The starting design is a nanobody that lays all three CDRs against a DUF6894 domain-containing protein from Bradyrhizobium, covering a helical face and the strands and loop beside it. The structures are computed, and every change in binding is a model's prediction for that variant's interface, not a measurement.

Target: MPIFFFSVRHGEDACVCNDGAEFVDHNAAWKEMTGVCGDMIADVSRKLPENTEWQMELLDESKRPVFRIRLMAETLQDTD

Starting design: QVQLVESGGGLVQAGGSLRLSCAASGRGVIINAMAWFRQAPGKEREFVAAVNLFGSTDYADSVKGRFTISRDNAKNTVFLQMNSLKPEDTAVYYCAAASSYRGLDIAESYPYWGQGTQVTVSS

A model of the two together, with the target as the first chain:
Amino acid sequence: MPIFFFSVRHGEDACVCNDGAEFVDHNAAWKEMTGVCGDMIADVSRKLPENTEWQMELLDESKRPVFRIRLMAETLQDTD
Amino acid sequence: QVQLVESGGGLVQAGGSLRLSCAASGRGVIINAMAWFRQAPGKEREFVAAVNLFGSTDYADSVKGRFTISRDNAKNTVFLQMNSLKPEDTAVYYCAAASSYRGLDIAESYPYWGQGTQVTVSS
Repeated sequence: MPIFFFSVRHGEDACVCNDGAEFVDHNAAWKEMTGVCGDMIADVSRKLPENTEWQMELLDESKRPVFRIRLMAETLQDTD
Repeated sequence: QVQLVESGGGLVQAGGSLRLSCAASGRGVIINAMAWFRQAPGKEREFVAAVNLFGSTDYADSVKGRFTISRDNAKNTVFLQMNSLKPEDTAVYYCAAASSYRGLDIAESYPYWGQGTQVTVSS
């Protein structure tokens, strides 16, 4: 079965967060990743600083990104 | 598939400090939540502290202000800094981990458990 890795970045802190995980395909790995994101969404949305992002990437066996979820809070700067 | 290895337990006098660590390794799932639970002789296992991948934390009321949980996501390692220790803190401390959870303090959310490390606080 193919092996996938997961990467998390919060600001400048980045890590590959597992030693590799076997999934039947990338869709199964994607569902796992989105479940993790879903469990955290209230915390992330409440606590993410303005003009920062948090992201999670699904990496293939060569550690190339194949899916990404990004959560970003942005100040829209144009004032009257 | 996930192995959890605790360390840092021991004997300490009341008012002292200890730092526990727990490293997660192995193939499987994303380790989203990591937590500490404890069990004293003759008592039920109780929640101590937890942290998720984002860094959100939760603490039992009995340890708030004295214990601090932290995490190194790159190493899948969680730490518990225990200050101002009391004899009531004497227990076996267990590390737990989960990929999904309904609440950070819910033991049933955690499929993976370490073997435990003994913390003994003498008066």

Numbering is sequential along each chain, with no antibody scheme. In CDR1, R27 forms a salt bridge with target E22, while I30 and N32 lean on target V36. In CDR2, L53 touches target C17 and M40, and F54 sits among target H10, D43, V44, K47, L48 and W54. In CDR3, S99 and Y101 hydrogen-bond to target E32 and D39, respectively. This design is the first parent sequence, and each trial is compared with the parent of the moment.

Trial 1 is F54→P, which makes the nanobody a poorer predicted binder than the parent sequence. The phenylalanine spans a broad patch from target H10 to W54, whereas the variant cannot be placed reliably. Proline probably covers too little of that patch, and may also constrain the CDR2 backbone.

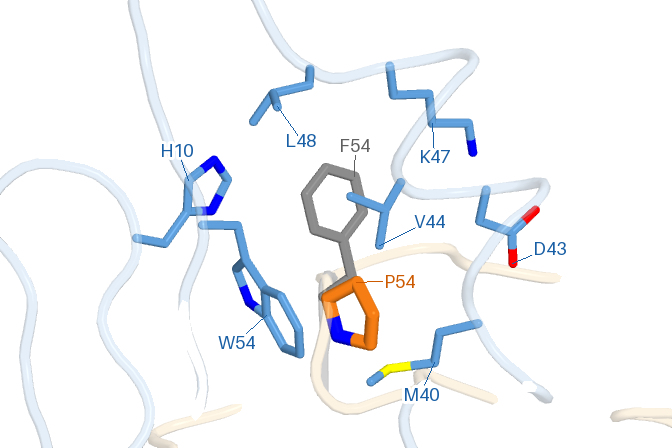
F54→P laid onto the parent's pose near target H10, V44 and W54, with the old side chain gray, the new one orange and target residues blue. In every panel, a dashed line is a polar contact in that particular model; the discussion ignores those that don't recur across predictions.

In trial 2, with L53→D, the complex is expected to be far less stable. Leucine rests against target C17 and M40, and the aspartate variant finds no dependable pose. Burying a carboxylate against these nonpolar side chains is likely to be costly.

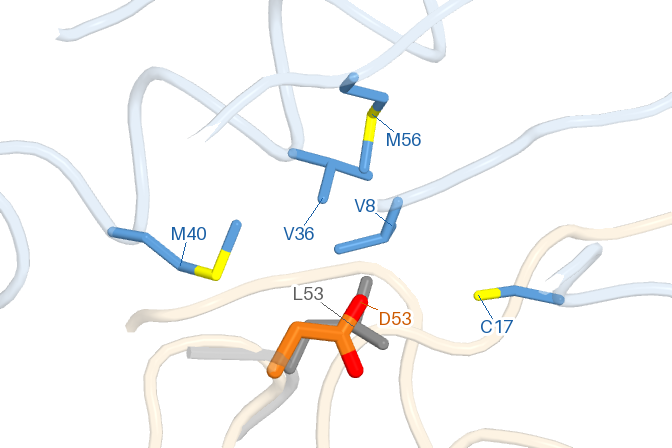
L53→D laid onto the parent's pose near target V8, C17 and M40.

For trial 3, S100→R, the bottom line is improved predicted binding. Serine only grazes target D39. Arginine lies along target G35 and V36, hydrogen-bonds to the G35 backbone and forms a salt bridge with D39. Its length and charge seem well matched to this acidic helix, and the variant becomes the parent sequence.

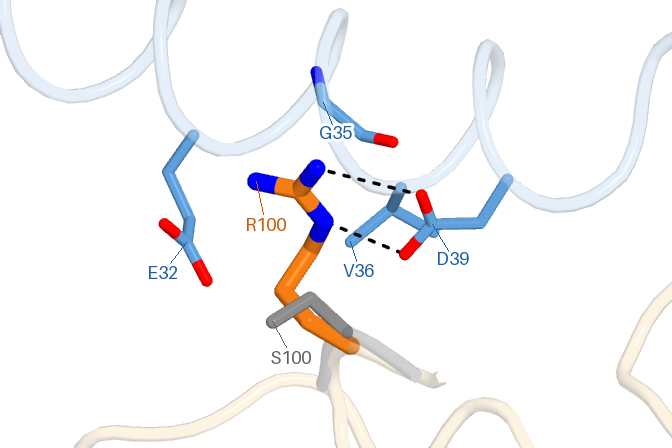
S100→R beside target G35, V36 and D39.

Trial 4 combines I30→Y, N32→F and L53→W, which appear severely detrimental to modelled binding. The original side chains cover the nonpolar surface around target F6, V8, V36 and M40, and with the aromatics no clear pose emerges. Crowding is plausible, though no single swap can be blamed.

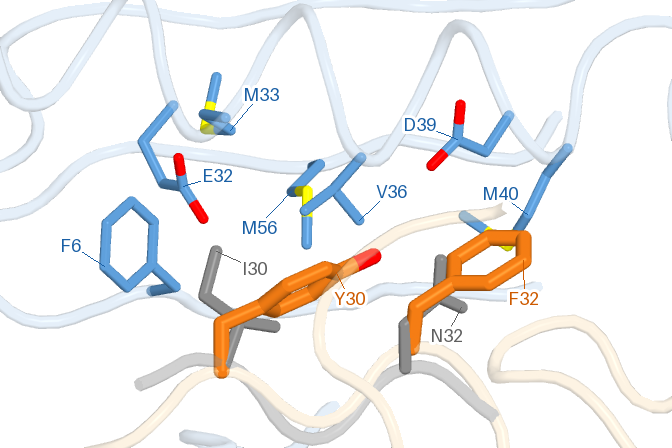
I30→Y and N32→F laid onto the parent's pose near target F6, V36 and M40.

Once L53→G is made in trial 5, the predicted interaction is badly undermined. Leucine's contacts with target V8, C17 and M40 dwindle to a brush with M40, while binder I30 loses target M56 and binder F54 loses target L48. Taken with the aspartate result, this suggests that position 53 needs nonpolar bulk.

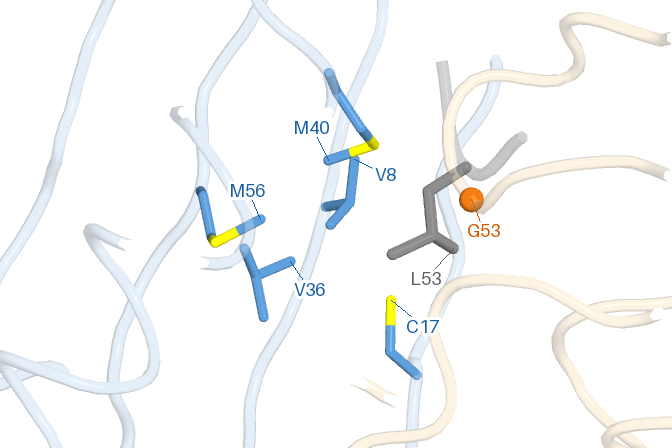
L53→G beside target V8, C17 and M40.

Trial 6 brings G28→T, R100→S and I106→L, giving a far poorer predicted binder with no trustworthy pose. In the parent sequence, G28 bonds backbone to backbone with target G20, R100 grips target D39, and I106 has no steady contact. Undoing the arginine probably contributes, but its share cannot be separated here.

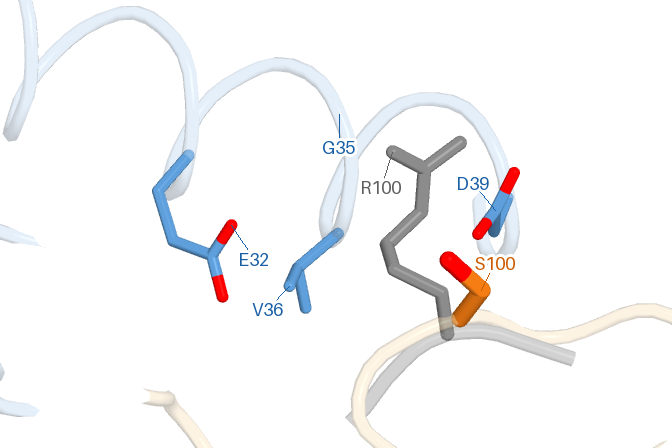
R100→S beside target G35, V36 and D39.

With L53→F, S56→E and T57→S in trial 7, the complex should be much less stable, according to the model. F53 keeps target V8 and M40 but loses C17. E56 forms salt bridges with target R46 and K47, yet sits close to the like charge of D43, and position 57 still makes no steady contact. The pose shifts and binder N52 loses target M40 and D43, so the new salt bridges apparently cannot offset the disruption.

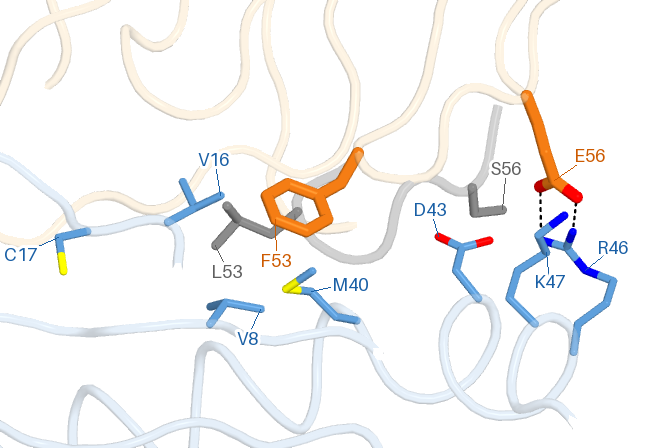
L53→F and S56→E near target V8, M40, D43, R46 and K47.

Trial 8 is R27→V, V29→Y and F54→M, and the prediction comes down to improved binding. Positions 27 and 29 go from glancing contacts to closer ones: V27 touches target N18 and hydrogen-bonds through its backbone to D19, while Y29 rests on target A21 and F23. Binder M54 covers less than phenylalanine did, but keeps target V44 and W54 and adds M40. Better seating of CDR1 may explain the gain, though no swap is isolated. All three enter the parent sequence.

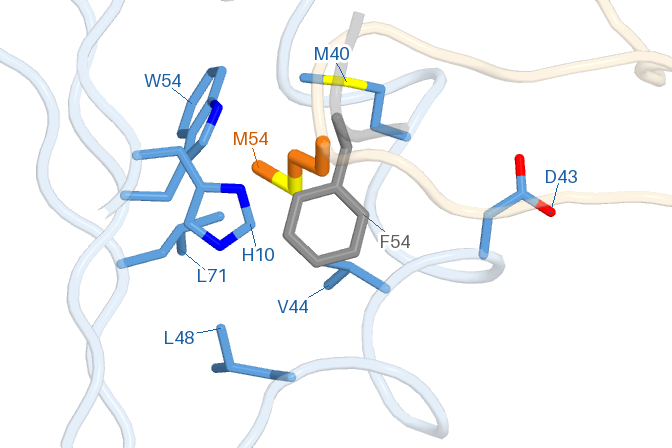
F54→M among target M40, V44 and W54.

In trial 9, G28→T appears strongly detrimental to predicted binding. Both residues make the backbone hydrogen bond to target N18, but binder N32 now loses target V36 and M40, despite some new contacts elsewhere. A branched side chain may sit awkwardly against the target loop and displace the rest of CDR1.

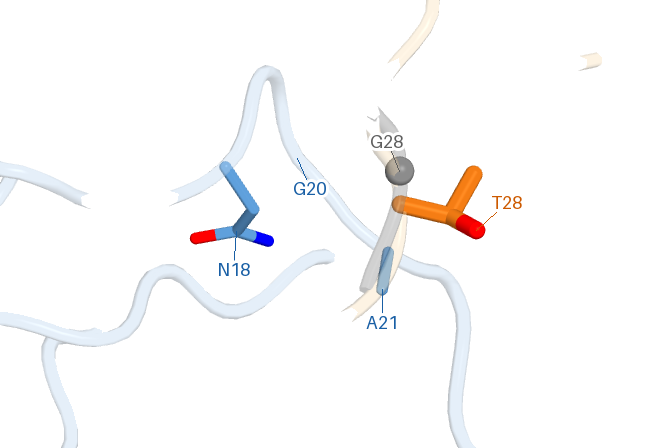
G28→T beside target N18, G20 and A21.

After G26→I in trial 10, the modelled interaction is greatly weakened. Glycine scarcely reaches target D19, and isoleucine gains a backbone hydrogen bond to it. However, binder Y29 loses target A21, I30 loses target C17, and N32 loses its bond to the target V36 backbone. The local gain seems to come at the expense of the rest of the loop.

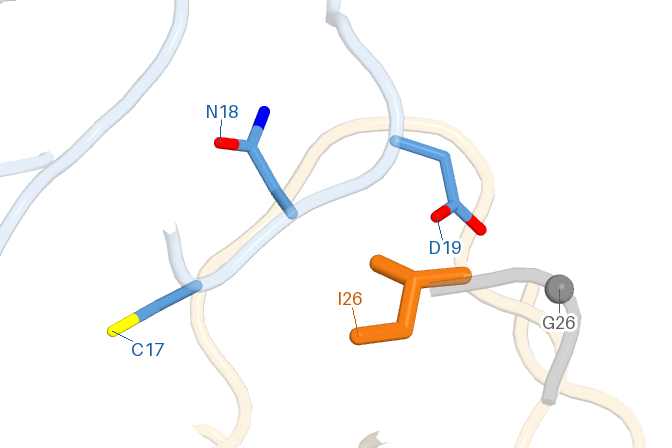
G26→I beside target C17, N18 and D19.

Trial 11, G28→A, yields a poorer predicted binder than the parent sequence. The backbone bond to target N18 survives and binder I30 gains target M56, so the contacts do not explain the drop. It is milder than with threonine, which would fit a position with little room.

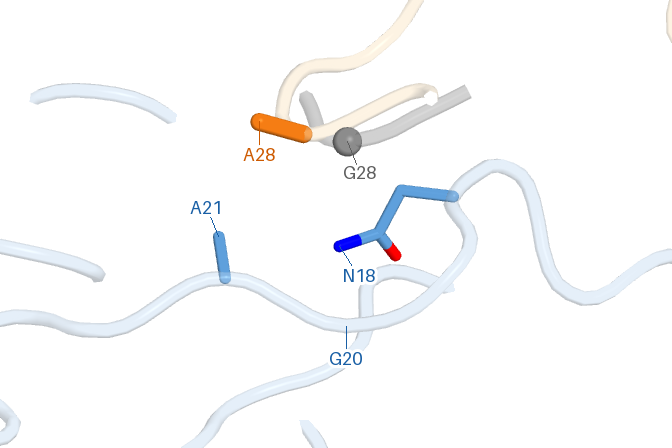
G28→A beside target N18, G20 and A21.

If the binder acquires G28→A, S56→V and S99→R, as in trial 12, the complex is predicted to be more stable. R99 turns a passing contact with target E32 into a salt bridge, and V56 adds target K47 to serine's contact with D43. A28 keeps its bond to target N18, and binder Y29 gains one to the target E22 backbone. Since alanine alone was unfavorable, the gain probably comes from one or both of the other swaps. All three are carried forward.

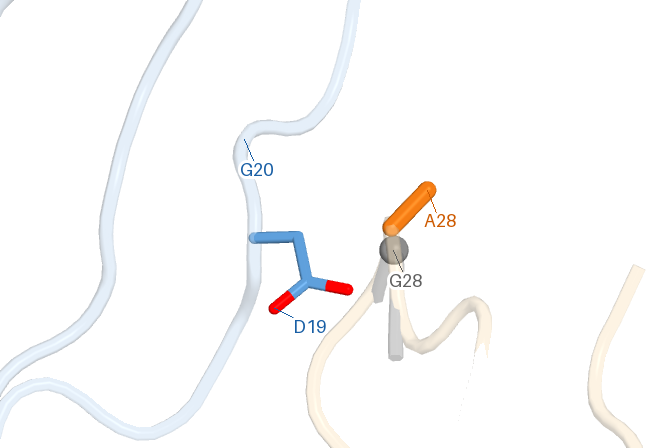
G28→A beside target D19 and G20.

The upshot of trial 13, with G26→H, R99→Q and Y101→T, is far poorer predicted binding. H26 gains a backbone bond to target D19, but Q99 gives up the salt bridge with target E32. T101 has no steady contact where tyrosine reached target D39, M40 and D43. A looser hold on the helix is a likely cause, although CDR1 also rearranges.

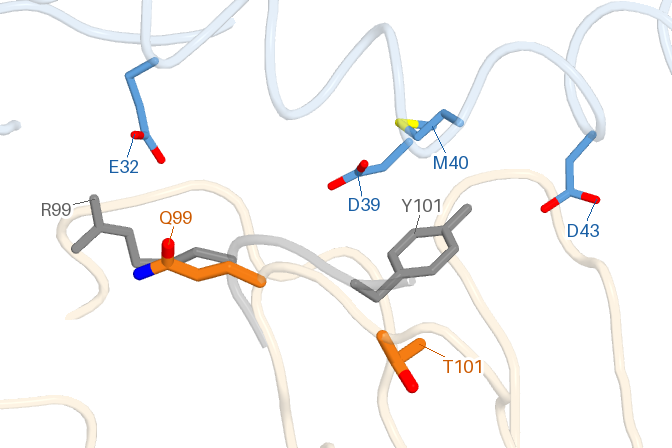
R99→Q and Y101→T near target E32, D39, M40 and D43.

In trial 14, Y29→F looks detrimental to computed binding. Tyrosine lies against target A21 and F23 and hydrogen-bonds to the E22 backbone, whereas phenylalanine ends up at target D19. The pose shifts, and binder A28 loses its bond to target N18. The hydroxyl, the only chemical difference, may help hold CDR1 in register.

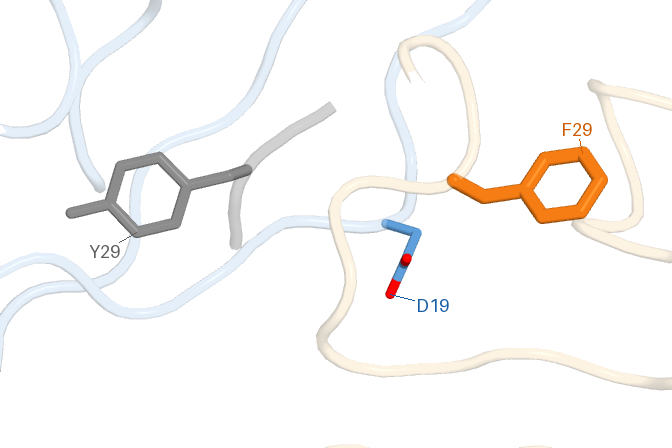
Y29→F beside target D19, with the old binder laid onto the new pose.

With N32→L in trial 15, the interaction is predicted to weaken. Leucine keeps target V36 and M40 and adds D39, but cannot make asparagine's side-chain hydrogen bond to the V36 backbone. Binder Y101 also stops leaning on target D39. Extra nonpolar contact appears to be a poor trade for that polar attachment.

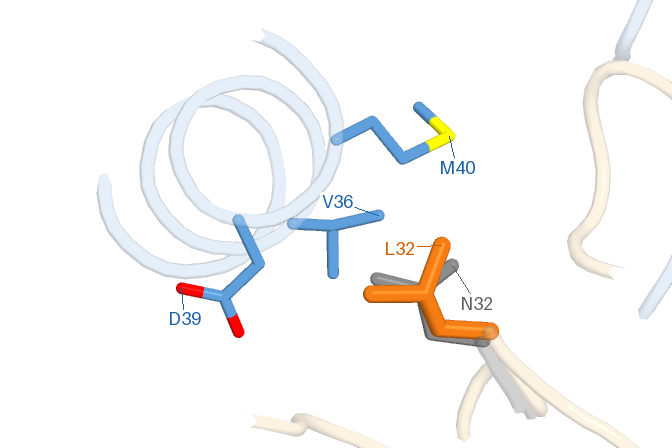
N32→L beside target V36, D39 and M40.

Trial 16 introduces V27→G, L53→F and L104→Q, making a much poorer predicted binder whose placement is uncertain. In the parent sequence, V27 bonds to target D19, L53 meets target V8 and M40, and L104 only skims target D43. The swaps are confounded, but every variant with an aromatic at 53 has fared badly, hinting at limited space there.

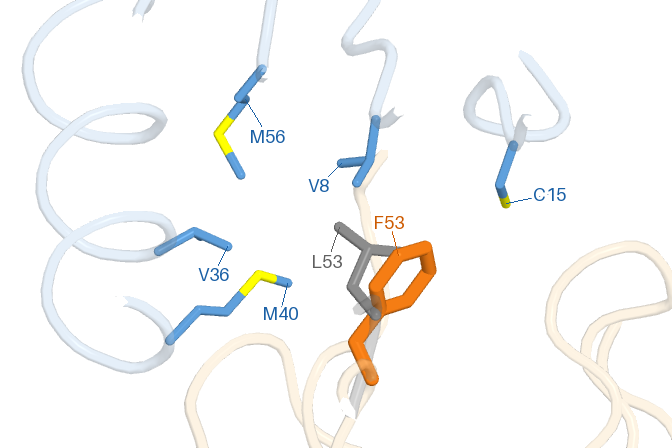
L53→F near target V8, V36 and M40.

Given I30→V, R99→D and Y101→I in trial 17, the complex is expected to be far less stable. V30 keeps target F6 and trades C17 for V36 and M56. D99 loses the salt bridge and brings a negative charge toward an acidic helix. I101 holds target D39 but not M40 or D43, and binder R100 loses its bond to the target G35 backbone. The CDR3 losses offer the likeliest explanation, though none is tested alone.

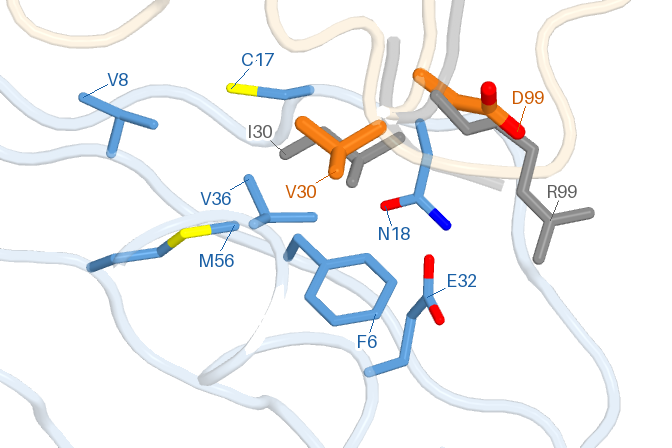
I30→V and R99→D near target F6, C17, E32 and V36.

The best design overall comes from trial 12 and carries R27→V, G28→A, V29→Y, F54→M, S56→V, S99→R and S100→R. It is predicted to bind far better than the start, with moderate confidence in the modelled interface.

Final design: QVQLVESGGGLVQAGGSLRLSCAASGVAYIINAMAWFRQAPGKEREFVAAVNLMGVTDYADSVKGRFTISRDNAKNTVFLQMNSLKPEDTAVYYCAAARRYRGLDIAESYPYWGQGTQVTVSS

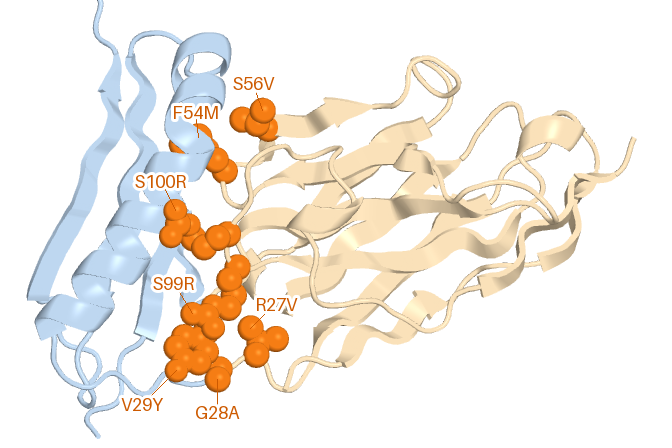
The final complex, with the target pale blue, the binder pale orange and side chains that differ from the start as orange spheres.

The predictions favor a binder that meets the target's acidic helix with long, positive side chains: arginine at 100 for target D39 and, on less direct evidence, arginine at 99 for target E32. Beside them they favor tyrosine at 101, reaching target D39, M40 and D43, and asparagine at 32, bonded to the target V36 backbone.

The nonpolar center appears to want a fitted hydrophobic surface, with leucine at 53 against target V8 and M40, isoleucine at 30 against target F6, and methionine or phenylalanine at 54 against target V44 and W54. Along the target loop from N18 to F23, the model prefers backbone hydrogen bonds from binder positions 27 and 28, tyrosine at 29, glycine at 26 and a small residue at 28.

The swaps to avoid, on these predictions, are aspartate or glycine at 53, proline at 54, branched side chains at 26 or 28, and the loss of the polar groups at 29 and 32. Aromatics at 53 and acids at 56 or 99 also look unfavorable, though they were seen only alongside other swaps.